# Fitting a minibinder to a SprT-like domain

How can a small helical protein engage a surface that mixes charged side chains, hydrophobic strands and loops with exposed backbone? Charges need partners, nonpolar groups need cover, and backbone hydrogen bonds need precise geometry. This site, on a SprT-like domain-containing protein from Bacteria candidate phyla, poses all three problems.

The target, possibly one domain of the full protein: MRNEEFLENLLYELWENHFCDIPRKNLVLIKYGRYSRRQLGSIKLAREGTRIKGLLNKKKEDYDVQDDKSITVITITRHFEEEAIPEFVVRATIAHELCHYAHGFSSPLQKRFKNPHQGNIIDKELASRGLLEEQRKADIWLRDNWIDIISSKK

The starting 80-residue binder: MSEEKRQRAIANMKQQLHVIVQNYKDGIISLKTLKTLGVKAIRRIRVLMVGDEEQYQEFLEEFKEEDPEAFEILMDELNQ

Computed backbone of the complex, before any changes:
């Protein structure tokens, strides 16, 4: 079973090799979430009441909540702990969320687009970073294998 | 990894460490979180320096000058 260090190492590698022009202006955390079958990854800003296992100061509600851009959390489906899921599928999922970060969604960076999934902005961003072919490979693998693997785990 | 990407990665990781320390000082993250994330950031910086102990010691000296309190907390944790 893959641990959270596996996700952290993939995030470092992706940022260093493919997103190095994107500054890390806030705290970016990555973790496994629930056993989500449809939503494989998500990105959101941490806010008052956000549950990040023991990471936030419990008295955060007493501080100025106007700084809602302090922490970004990338959450990956817990199904990806399973080593039968290829690493390139996990990488592609993380890279997708990093595109949102770079576009200013759930991040302190300037928003570049009105909506996070308008048109083909993610595909264009991945292509410009040399990641589109890996995304296509991940899409094919998921189409062909995902349901069988997650059904066998129950 | 190219040398330019490696130097950019080091700079980004130093910025990440600064962000971690500031979130702690602003009361956003706990002392436990400062220790966990701060040590990971420092270890990553060392890895990116590819065994260049002189560069690593220079970084540590710079960090100590910038924030002596956070430096002491994280060095104590790193040396456990």
């Amino acid at each position: 079973m893959r641990n959270e260090e596996f996700l952290e190492n993939l995030l470092y590698e992706l940022w260093e090799n493919h997103f190095c022009d994107i500054p890390r202006k806030n705290l970016v955390l990555i973790k496994y979430g629930r056993y989500s079958r449809r939503q494989l990854g998500s990105i959101k800003l941490a806010r008052e009441g956000t549950r990040i296992k023991g990471l936030l100061n419990k008295k955060k509600e007493d501080y100025d909540v106007q700084d809602d851009k302090s922490i970004t959390v990338i959450t990956i489906t817990r199904h990806f702990e399973e080593e039968a899921i290829p690493e390139f599928v996990v990488r592609a999922t993380i890279a997708h969320e990093l595109c949102h970060y770079a576009h200013g969604f759930s991040s302190p960076l300037q928003k570049r687009f009105k909506n996070p999934h308008q048109g083909n902005i993610i595909d264009k961003e991945l292509a410009s970073r040399g990641l589109l072919e890996e995304q296509r490979k991940a899409d094919i693998w998921l189409r062909d294998n995902w349901i069988d693997i997650i059904s066998s785990k129950k | 990894m190219s040398e330019e990407k490696r130097q950019r990665a080091i700079a980004n990781m130093k910025q990440q460490l600064h962000v971690i320390v500031q979130n702690y000082k602003d009361g956003i993250i706990s002392l436990k979180t400062l220790k966990t994330l701060g040590v990971k950031a420092i270890r990553r910086i060392r890895v990116l320096m590819v065994g260049d102990e002189e560069q690593y010691q220079e970084f540590l000296e710079e960090f100590k000058e910038e924030d002596p309190e956070a430096f002491e907390i994280l060095m104590d944790e790193l040396n456990q």

Every structure here, and every verdict on whether binding rises, falls or holds, comes from computation rather than measurement. Mutations are always in the binder, and each variant is compared with its parent, the best design so far.

## The first helix and the connecting loop

Variant 1: what do p.Met1Arg, p.Lys5Leu, p.Asn12Asp and p.Asp26Gly do together? Binder Met1 touches target Glu16, Lys5 and Asn12 hydrogen-bond to the backbone of target Asn17 and Cys20 respectively, and Asp26 has no steady partner.

Result: Computed binding goes down. Asp12 gains a salt bridge to target Arg24, but those earlier contacts disappear, and their loss may outweigh it.

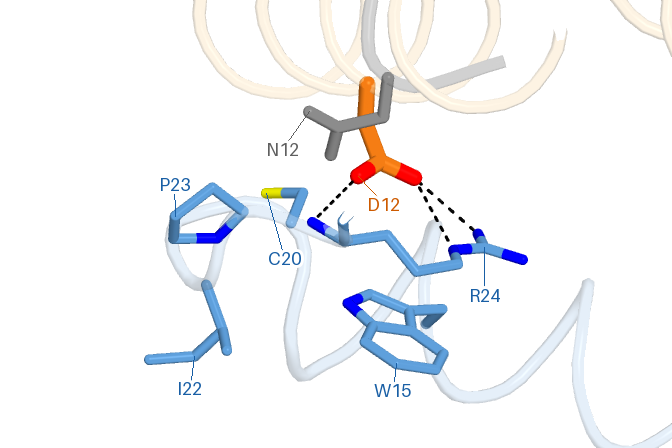
The p.Asn12Asp site, old side chain gray and new orange, with target residues including Cys20 and Arg24 in blue. These views use one predicted model apiece and draw its polar contacts as dashes; the discussion ignores those that don't recur across predictions.

Variant 2: how does the binder fare with p.Lys5Tyr, p.Asn23Ser, p.Gly27Phe and p.Ser30Thr? Lys5 contacts target Asn17 and Cys20, Gly27's backbone bonds to target Asn57, and the other two only graze the surface.

Result: It ranks far worse. No reliable binding arrangement emerges, so the cause cannot be traced.

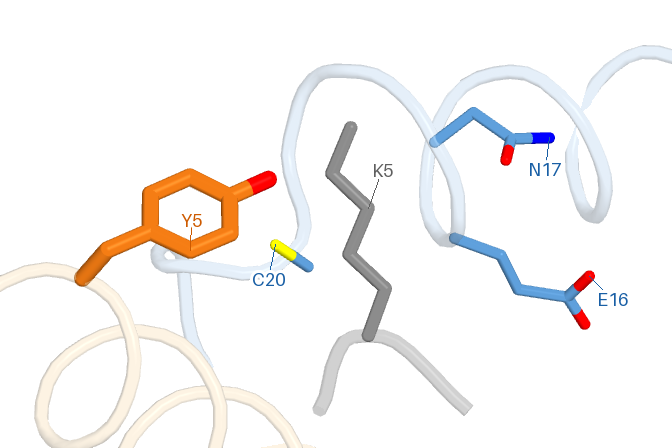
The p.Lys5Tyr mutation, overlaid on the parent's pose near target Glu16, Asn17 and Cys20.

Variant 3: what follows from p.Thr33Ala? Thr33, in the second helix, hydrogen-bonds to the backbone of target Gly54 and Leu55 and rests against Leu55.

Result: The modelled interface improves, and this becomes the parent. Ala33 still touches Leu55, while binder Ser30 takes over both hydrogen bonds and Ile29's backbone bonds to target Asn57. The smaller side chain probably lets the loop settle against the target.

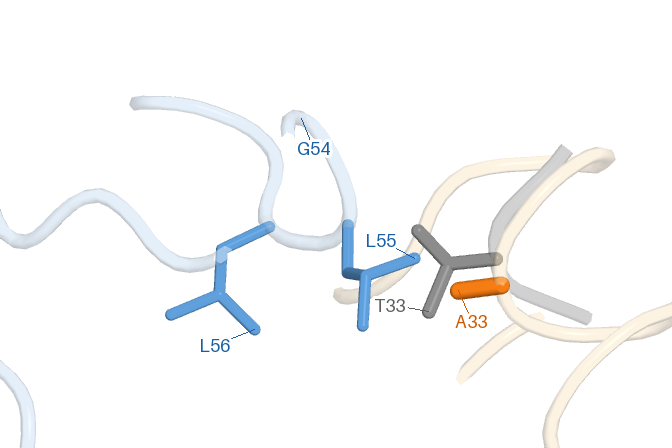
The p.Thr33Ala site beside target Gly54, Leu55 and Leu56.

Variant 4: what does p.Asn12Phe do? Asn12 bonds to target Cys20's backbone and lies against target Arg24.

Result: Computed binding falls sharply. The ring reaches target Tyr12, Trp15 and Arg24, but the Cys20 bond goes and binder Met1 and Lys5 lose contacts. Its bulk may pry away the start of the helix.

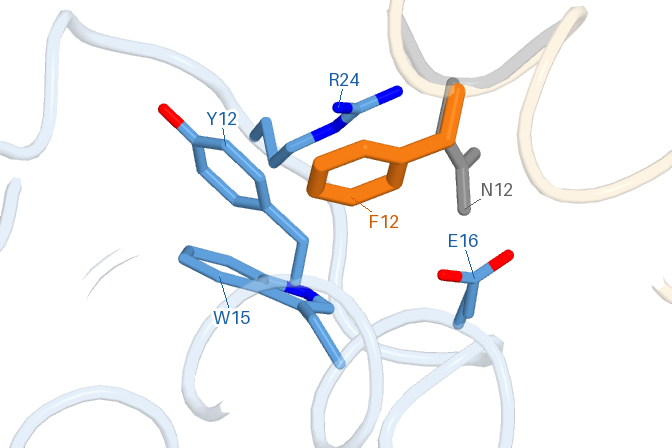
The p.Asn12Phe site near target Tyr12, Trp15 and Arg24, with the parent overlaid on the new pose.

## The target's acidic helix and neighboring loops

Variant 5: what is the effect of p.Arg44Gln? Arg44 lies against target Tyr12 and forms a salt bridge with target Glu16.

Result: It is predicted to destabilize the complex greatly. Gln44 hydrogen-bonds to Glu16, apparently a poor substitute for charge pairing plus contact with the ring.

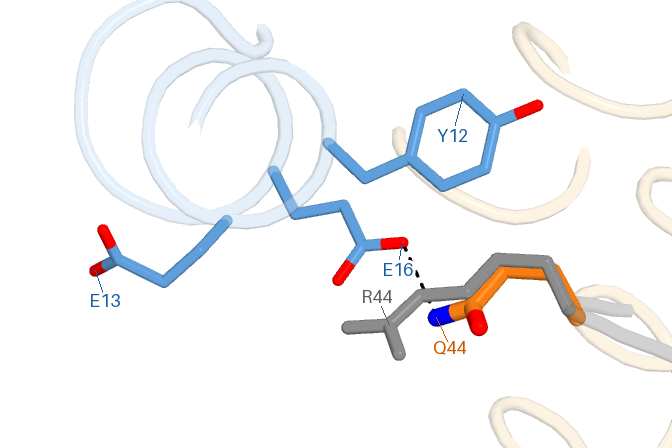
The p.Arg44Gln site with target Tyr12, Glu13 and Glu16.

Variant 6: what comes of p.Ala9Ser, p.Gln15Met, p.Ser30Thr and p.Glu58Ala? Ala9 touches target Glu16, Gln15 brushes target Arg24 and Lys25, Ser30 bonds to target Gly54 and Leu55, and Glu58 lacks a steady partner.

Result: Computed binding goes up, and all four mutations carry forward. Met15 lies along target Pro23, Arg24 and Lys25, while Thr30 trades one hydrogen bond for packing against Leu55. Added nonpolar contact plausibly helps, though no mutation is tested alone.

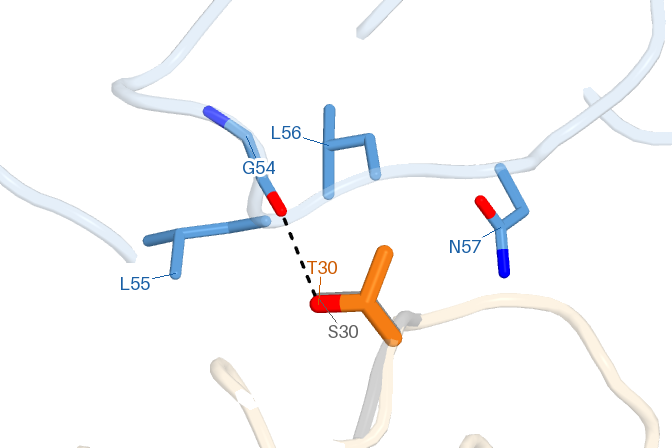
The p.Ser30Thr site against target Gly54 through Asn57.

Variant 7: where do p.Met15Val, p.Asp26His, p.Ile29Arg and p.Leu37Glu lead? Met15 covers target Pro23 through Lys25, Asp26 now pairs with target Lys69, Ile29 skims several target leucines, and Leu37 meets target Leu27 and Leu29.

Result: The variant ranks far worse and cannot be placed with confidence. Putting charges beside hydrophobic residues is one possible cause.

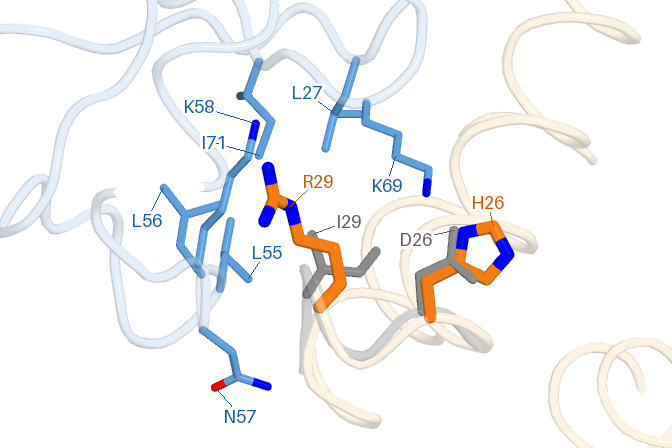
The p.Ile29Arg and p.Asp26His mutations, overlaid on the parent's pose near target Leu27, Leu55 and Lys69.

Variant 8: what about p.Asn12Asp, p.Met15Arg, p.Ile29Glu and p.Arg44Gly? Asn12 bonds to the backbone of target Cys20 and Ile22, Met15 covers the adjoining loop, Ile29 skims the leucines, and Arg44 holds target Tyr12 and Glu16.

Result: Predicted binding drops steeply, and the binder's position is uncertain. Losing Arg44 probably contributes, given variant 5.

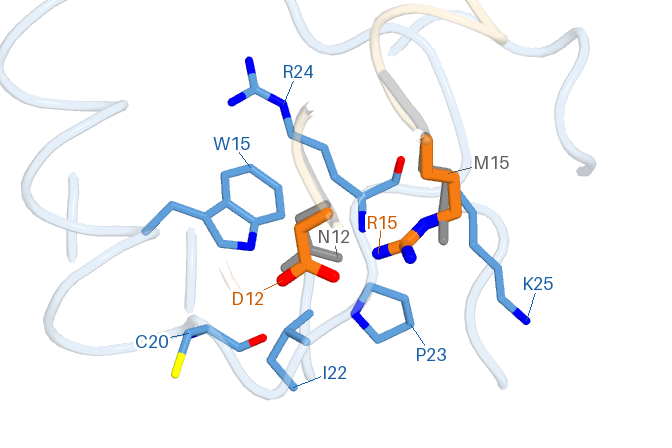
The p.Asn12Asp and p.Met15Arg mutations, overlaid on the parent's pose near target Cys20, Ile22 and Arg24.

Variant 9: how does p.Lys5Gln compare? Lys5 bonds to target Asn17's backbone and touches target Cys20.

Result: Computed binding is about level, and the parent stays. Gln5 makes both contacts, suggesting that they need no positive charge.

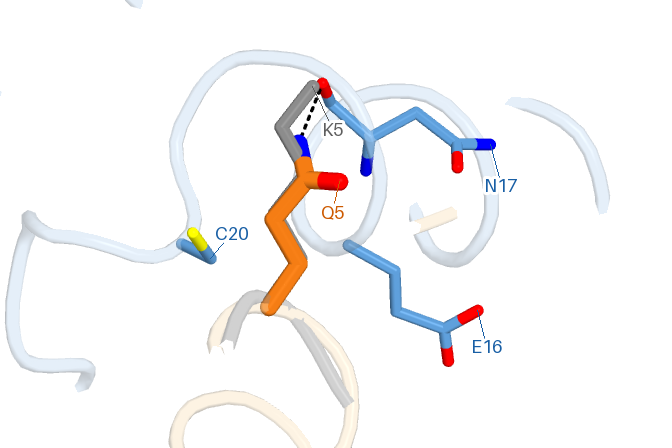
The p.Lys5Gln site with target Glu16, Asn17 and Cys20.

## The target's leucines and the binder's second helix

Variant 10: what happens with p.Ile20Tyr? Ile20 makes only glancing contact with target Leu27.

Result: The modelled interface deteriorates badly. Tyr20 settles against Leu27, but binder Gln16 and Leu37 lose their hold on it. The ring may displace more useful packing.

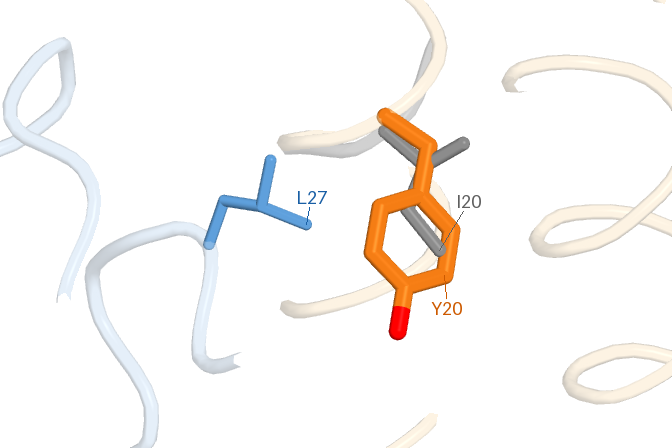
The p.Ile20Tyr site beside target Leu27.

Variant 11: how do p.Met1Tyr, p.Ile28Ser, p.Ile29Glu and p.Thr30Gln play out? Met1 touches target Glu16, Ile28 contacts target Asn57 and Lys69, Ile29 skims the leucines, and Thr30 bonds to target Gly54 and Leu55.

Result: They are predicted to diminish binding greatly. The binder shifts, and none of the new residues keeps a steady contact. Even backbone-to-backbone bonds vanish, perhaps because the old side chains position the loop.

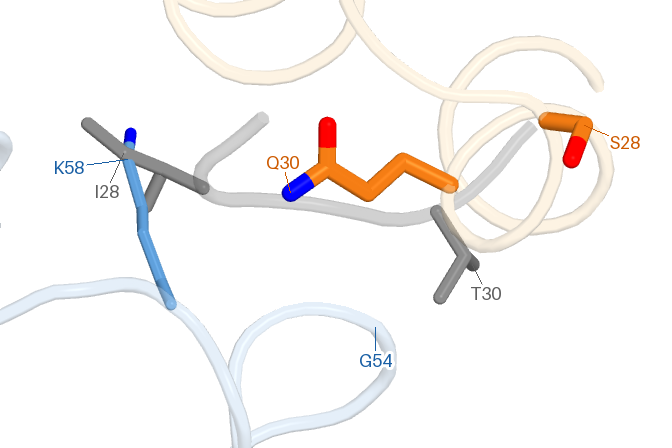
The p.Ile28Ser and p.Thr30Gln sites near target Gly54 and Lys58, with the parent overlaid on the new pose.

Variant 12: what does p.Ile42Val bring? Ile42 has no lasting contact with the target.

Result: It ranks about the same and is not kept. Val42 also lacks a target partner, which likely explains the tolerance.

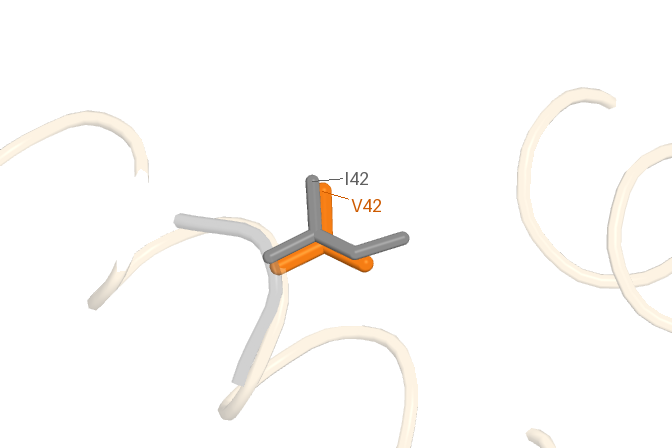
The p.Ile42Val site, with no target residue close enough to draw.

Variant 13: how does the complex respond to p.Arg44Tyr? Arg44 engages target Tyr12 and Glu16.

Result: Computed binding goes far down. Tyr44 keeps contact with Tyr12 and bonds to target Asn9, but this seemingly cannot replace the salt bridge.

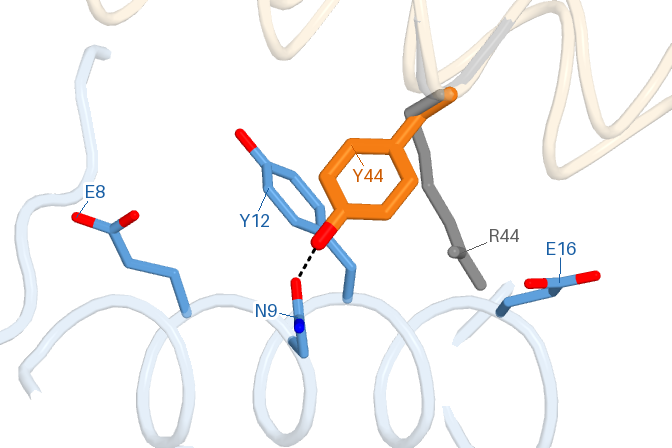
The p.Arg44Tyr site with target Asn9, Tyr12 and Glu16.

Variant 14: what follows from p.Lys40His? Lys40 forms a salt bridge with target Glu8.

Result: The variant ranks far worse. The binder adopts a different pose, with His40 against target Leu56. Shorter and mostly uncharged, histidine probably cannot sustain the bridge.

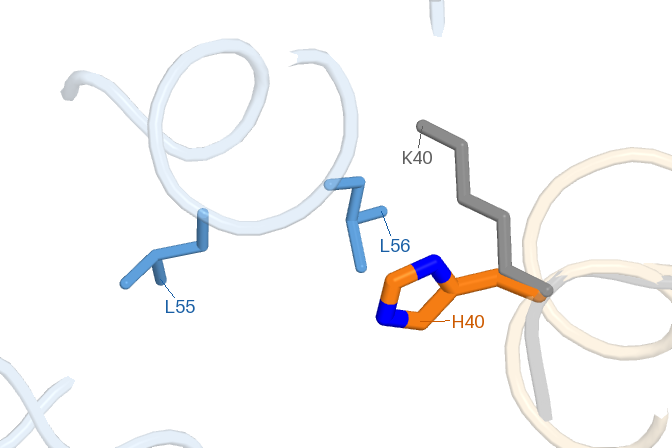
The p.Lys40His site near target Leu55 and Leu56, with the parent overlaid on the new pose.

Variant 15: what is the effect of p.Ala33Arg? Ala33 sits against target Leu55.

Result: It is predicted to diminish binding. Arg33 pairs with target Glu8 and bonds to target Lys53's backbone, but binder Gln16 and Ile28 change partners. Accommodating a long side chain may disturb the wider fit.

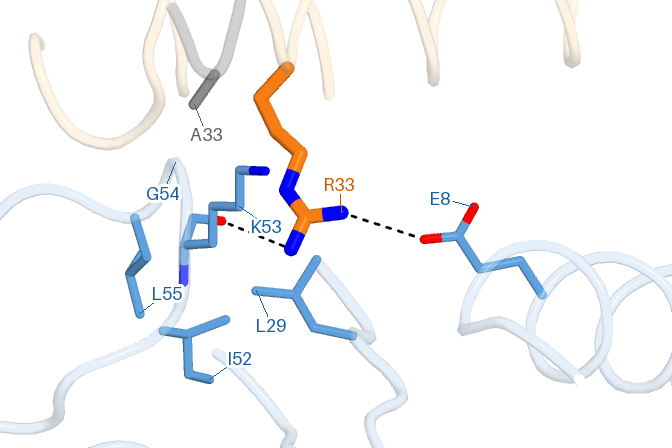
The p.Ala33Arg site with target Glu8, Lys53 and Leu55.

Variant 16: how does p.Leu37Trp fare? Leu37 rests on target Leu27 and Leu29.

Result: Computed binding holds roughly steady, so the parent remains. Trp37 keeps both contacts and adds target Leu55 and Leu56, while binder Lys32 loses its bond to target Lys53. The gains and loss may cancel.

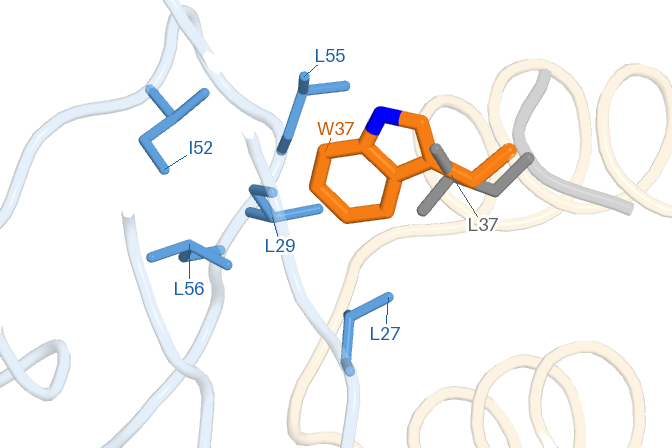
The p.Leu37Trp site among target Leu27, Leu29, Leu55 and Leu56.

## Contacts along both binder helices

Variant 17: what comes of p.Arg8Lys, p.Asn12Tyr, p.Gly27Ser and p.Ile29Val? Arg8 touches target Cys20 and Asp21, Asn12 bonds to target Cys20 and Ile22, and Gly27 and Ile29 lightly brush the region around target Asn57.

Result: Predicted binding falls heavily, with no trustworthy model of the complex. An aromatic ring at binder position 12 is a suspect, as in variant 4, but is not isolated here.

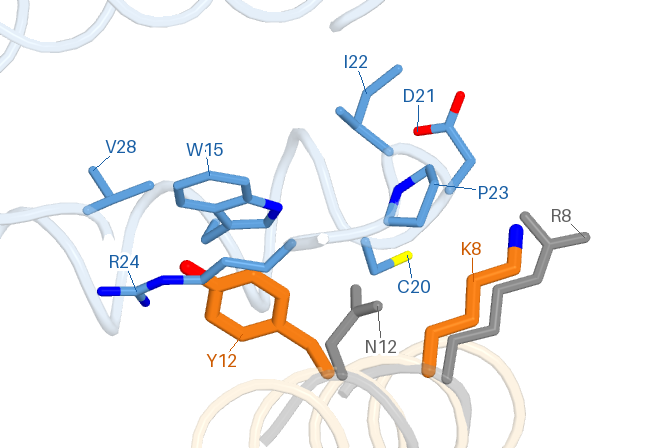
The p.Asn12Tyr and p.Arg8Lys mutations, overlaid on the parent's pose near target Trp15, Cys20 and Asp21.

Variant 18: what does p.Ile20Glu do? Ile20 just reaches target Leu27.

Result: The variant ranks about level and is not adopted. Glu20 lies against Leu27 without dislodging binder Leu37, which may explain why it is tolerated where tyrosine is not.

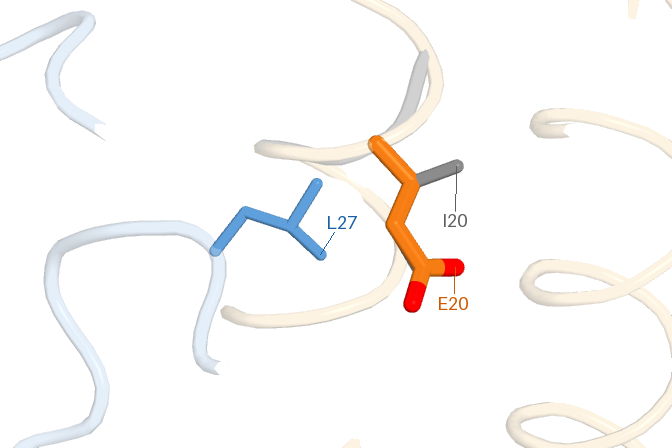
The p.Ile20Glu site beside target Leu27.

Variant 19: what happens with p.Arg44Phe? Arg44 spans target Tyr12 and Glu16.

Result: The modelled interface deteriorates severely. Phe44 preserves the packing against Tyr12 but has no charge, again pointing to the salt bridge as the important loss.

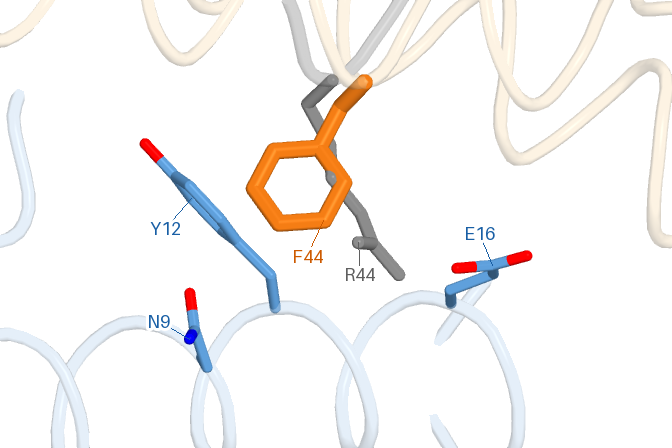
The p.Arg44Phe site with target Asn9, Tyr12 and Glu16.

## The whole interface

The best design is variant 6, carrying p.Ala9Ser, p.Gln15Met, p.Ser30Thr, p.Thr33Ala and p.Glu58Ala. It ranks far better than the start, and its interface is predicted with confidence.

Its sequence: MSEEKRQRSIANMKMQLHVIVQNYKDGIITLKALKTLGVKAIRRIRVLMVGDEEQYQAFLEEFKEEDPEAFEILMDELNQ

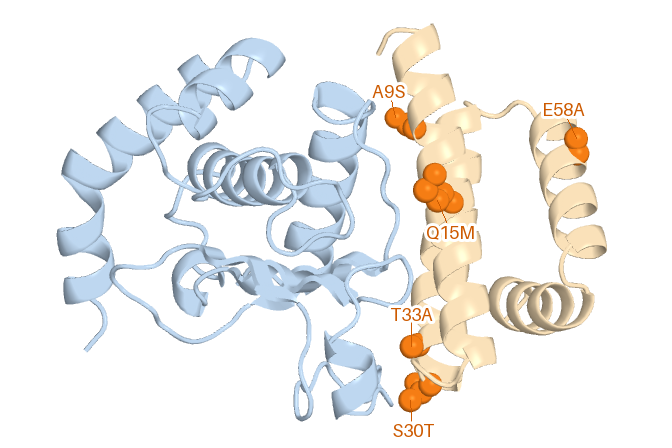
The final complex, target pale blue and binder pale orange, with side chains that differ from the start as orange spheres.

The predictions favor long, positive side chains facing the acidic helix: binder Lys40 for target Glu8, and Arg44 for target Glu16 and Tyr12. They favor a compact polar residue, Asn12, against the backbone of target Cys20 and Ile22, and either lysine or glutamine at binder position 5. Met15 along target Pro23 through Lys25 looks useful, though it is supported only in combination.

Around the target's leucines, the models prefer a small Ala33, a hydrophobic leucine or tryptophan at binder position 37, and an Ile28–Ile29–Thr30 loop that pairs backbone with backbone. They disfavor uncharged replacements at binder positions 40 and 44, aromatic rings at 12 and 20, arginine at 33, and a wholesale polar rewrite of the loop. An added contact is predicted to be worth little if it disrupts those already in place.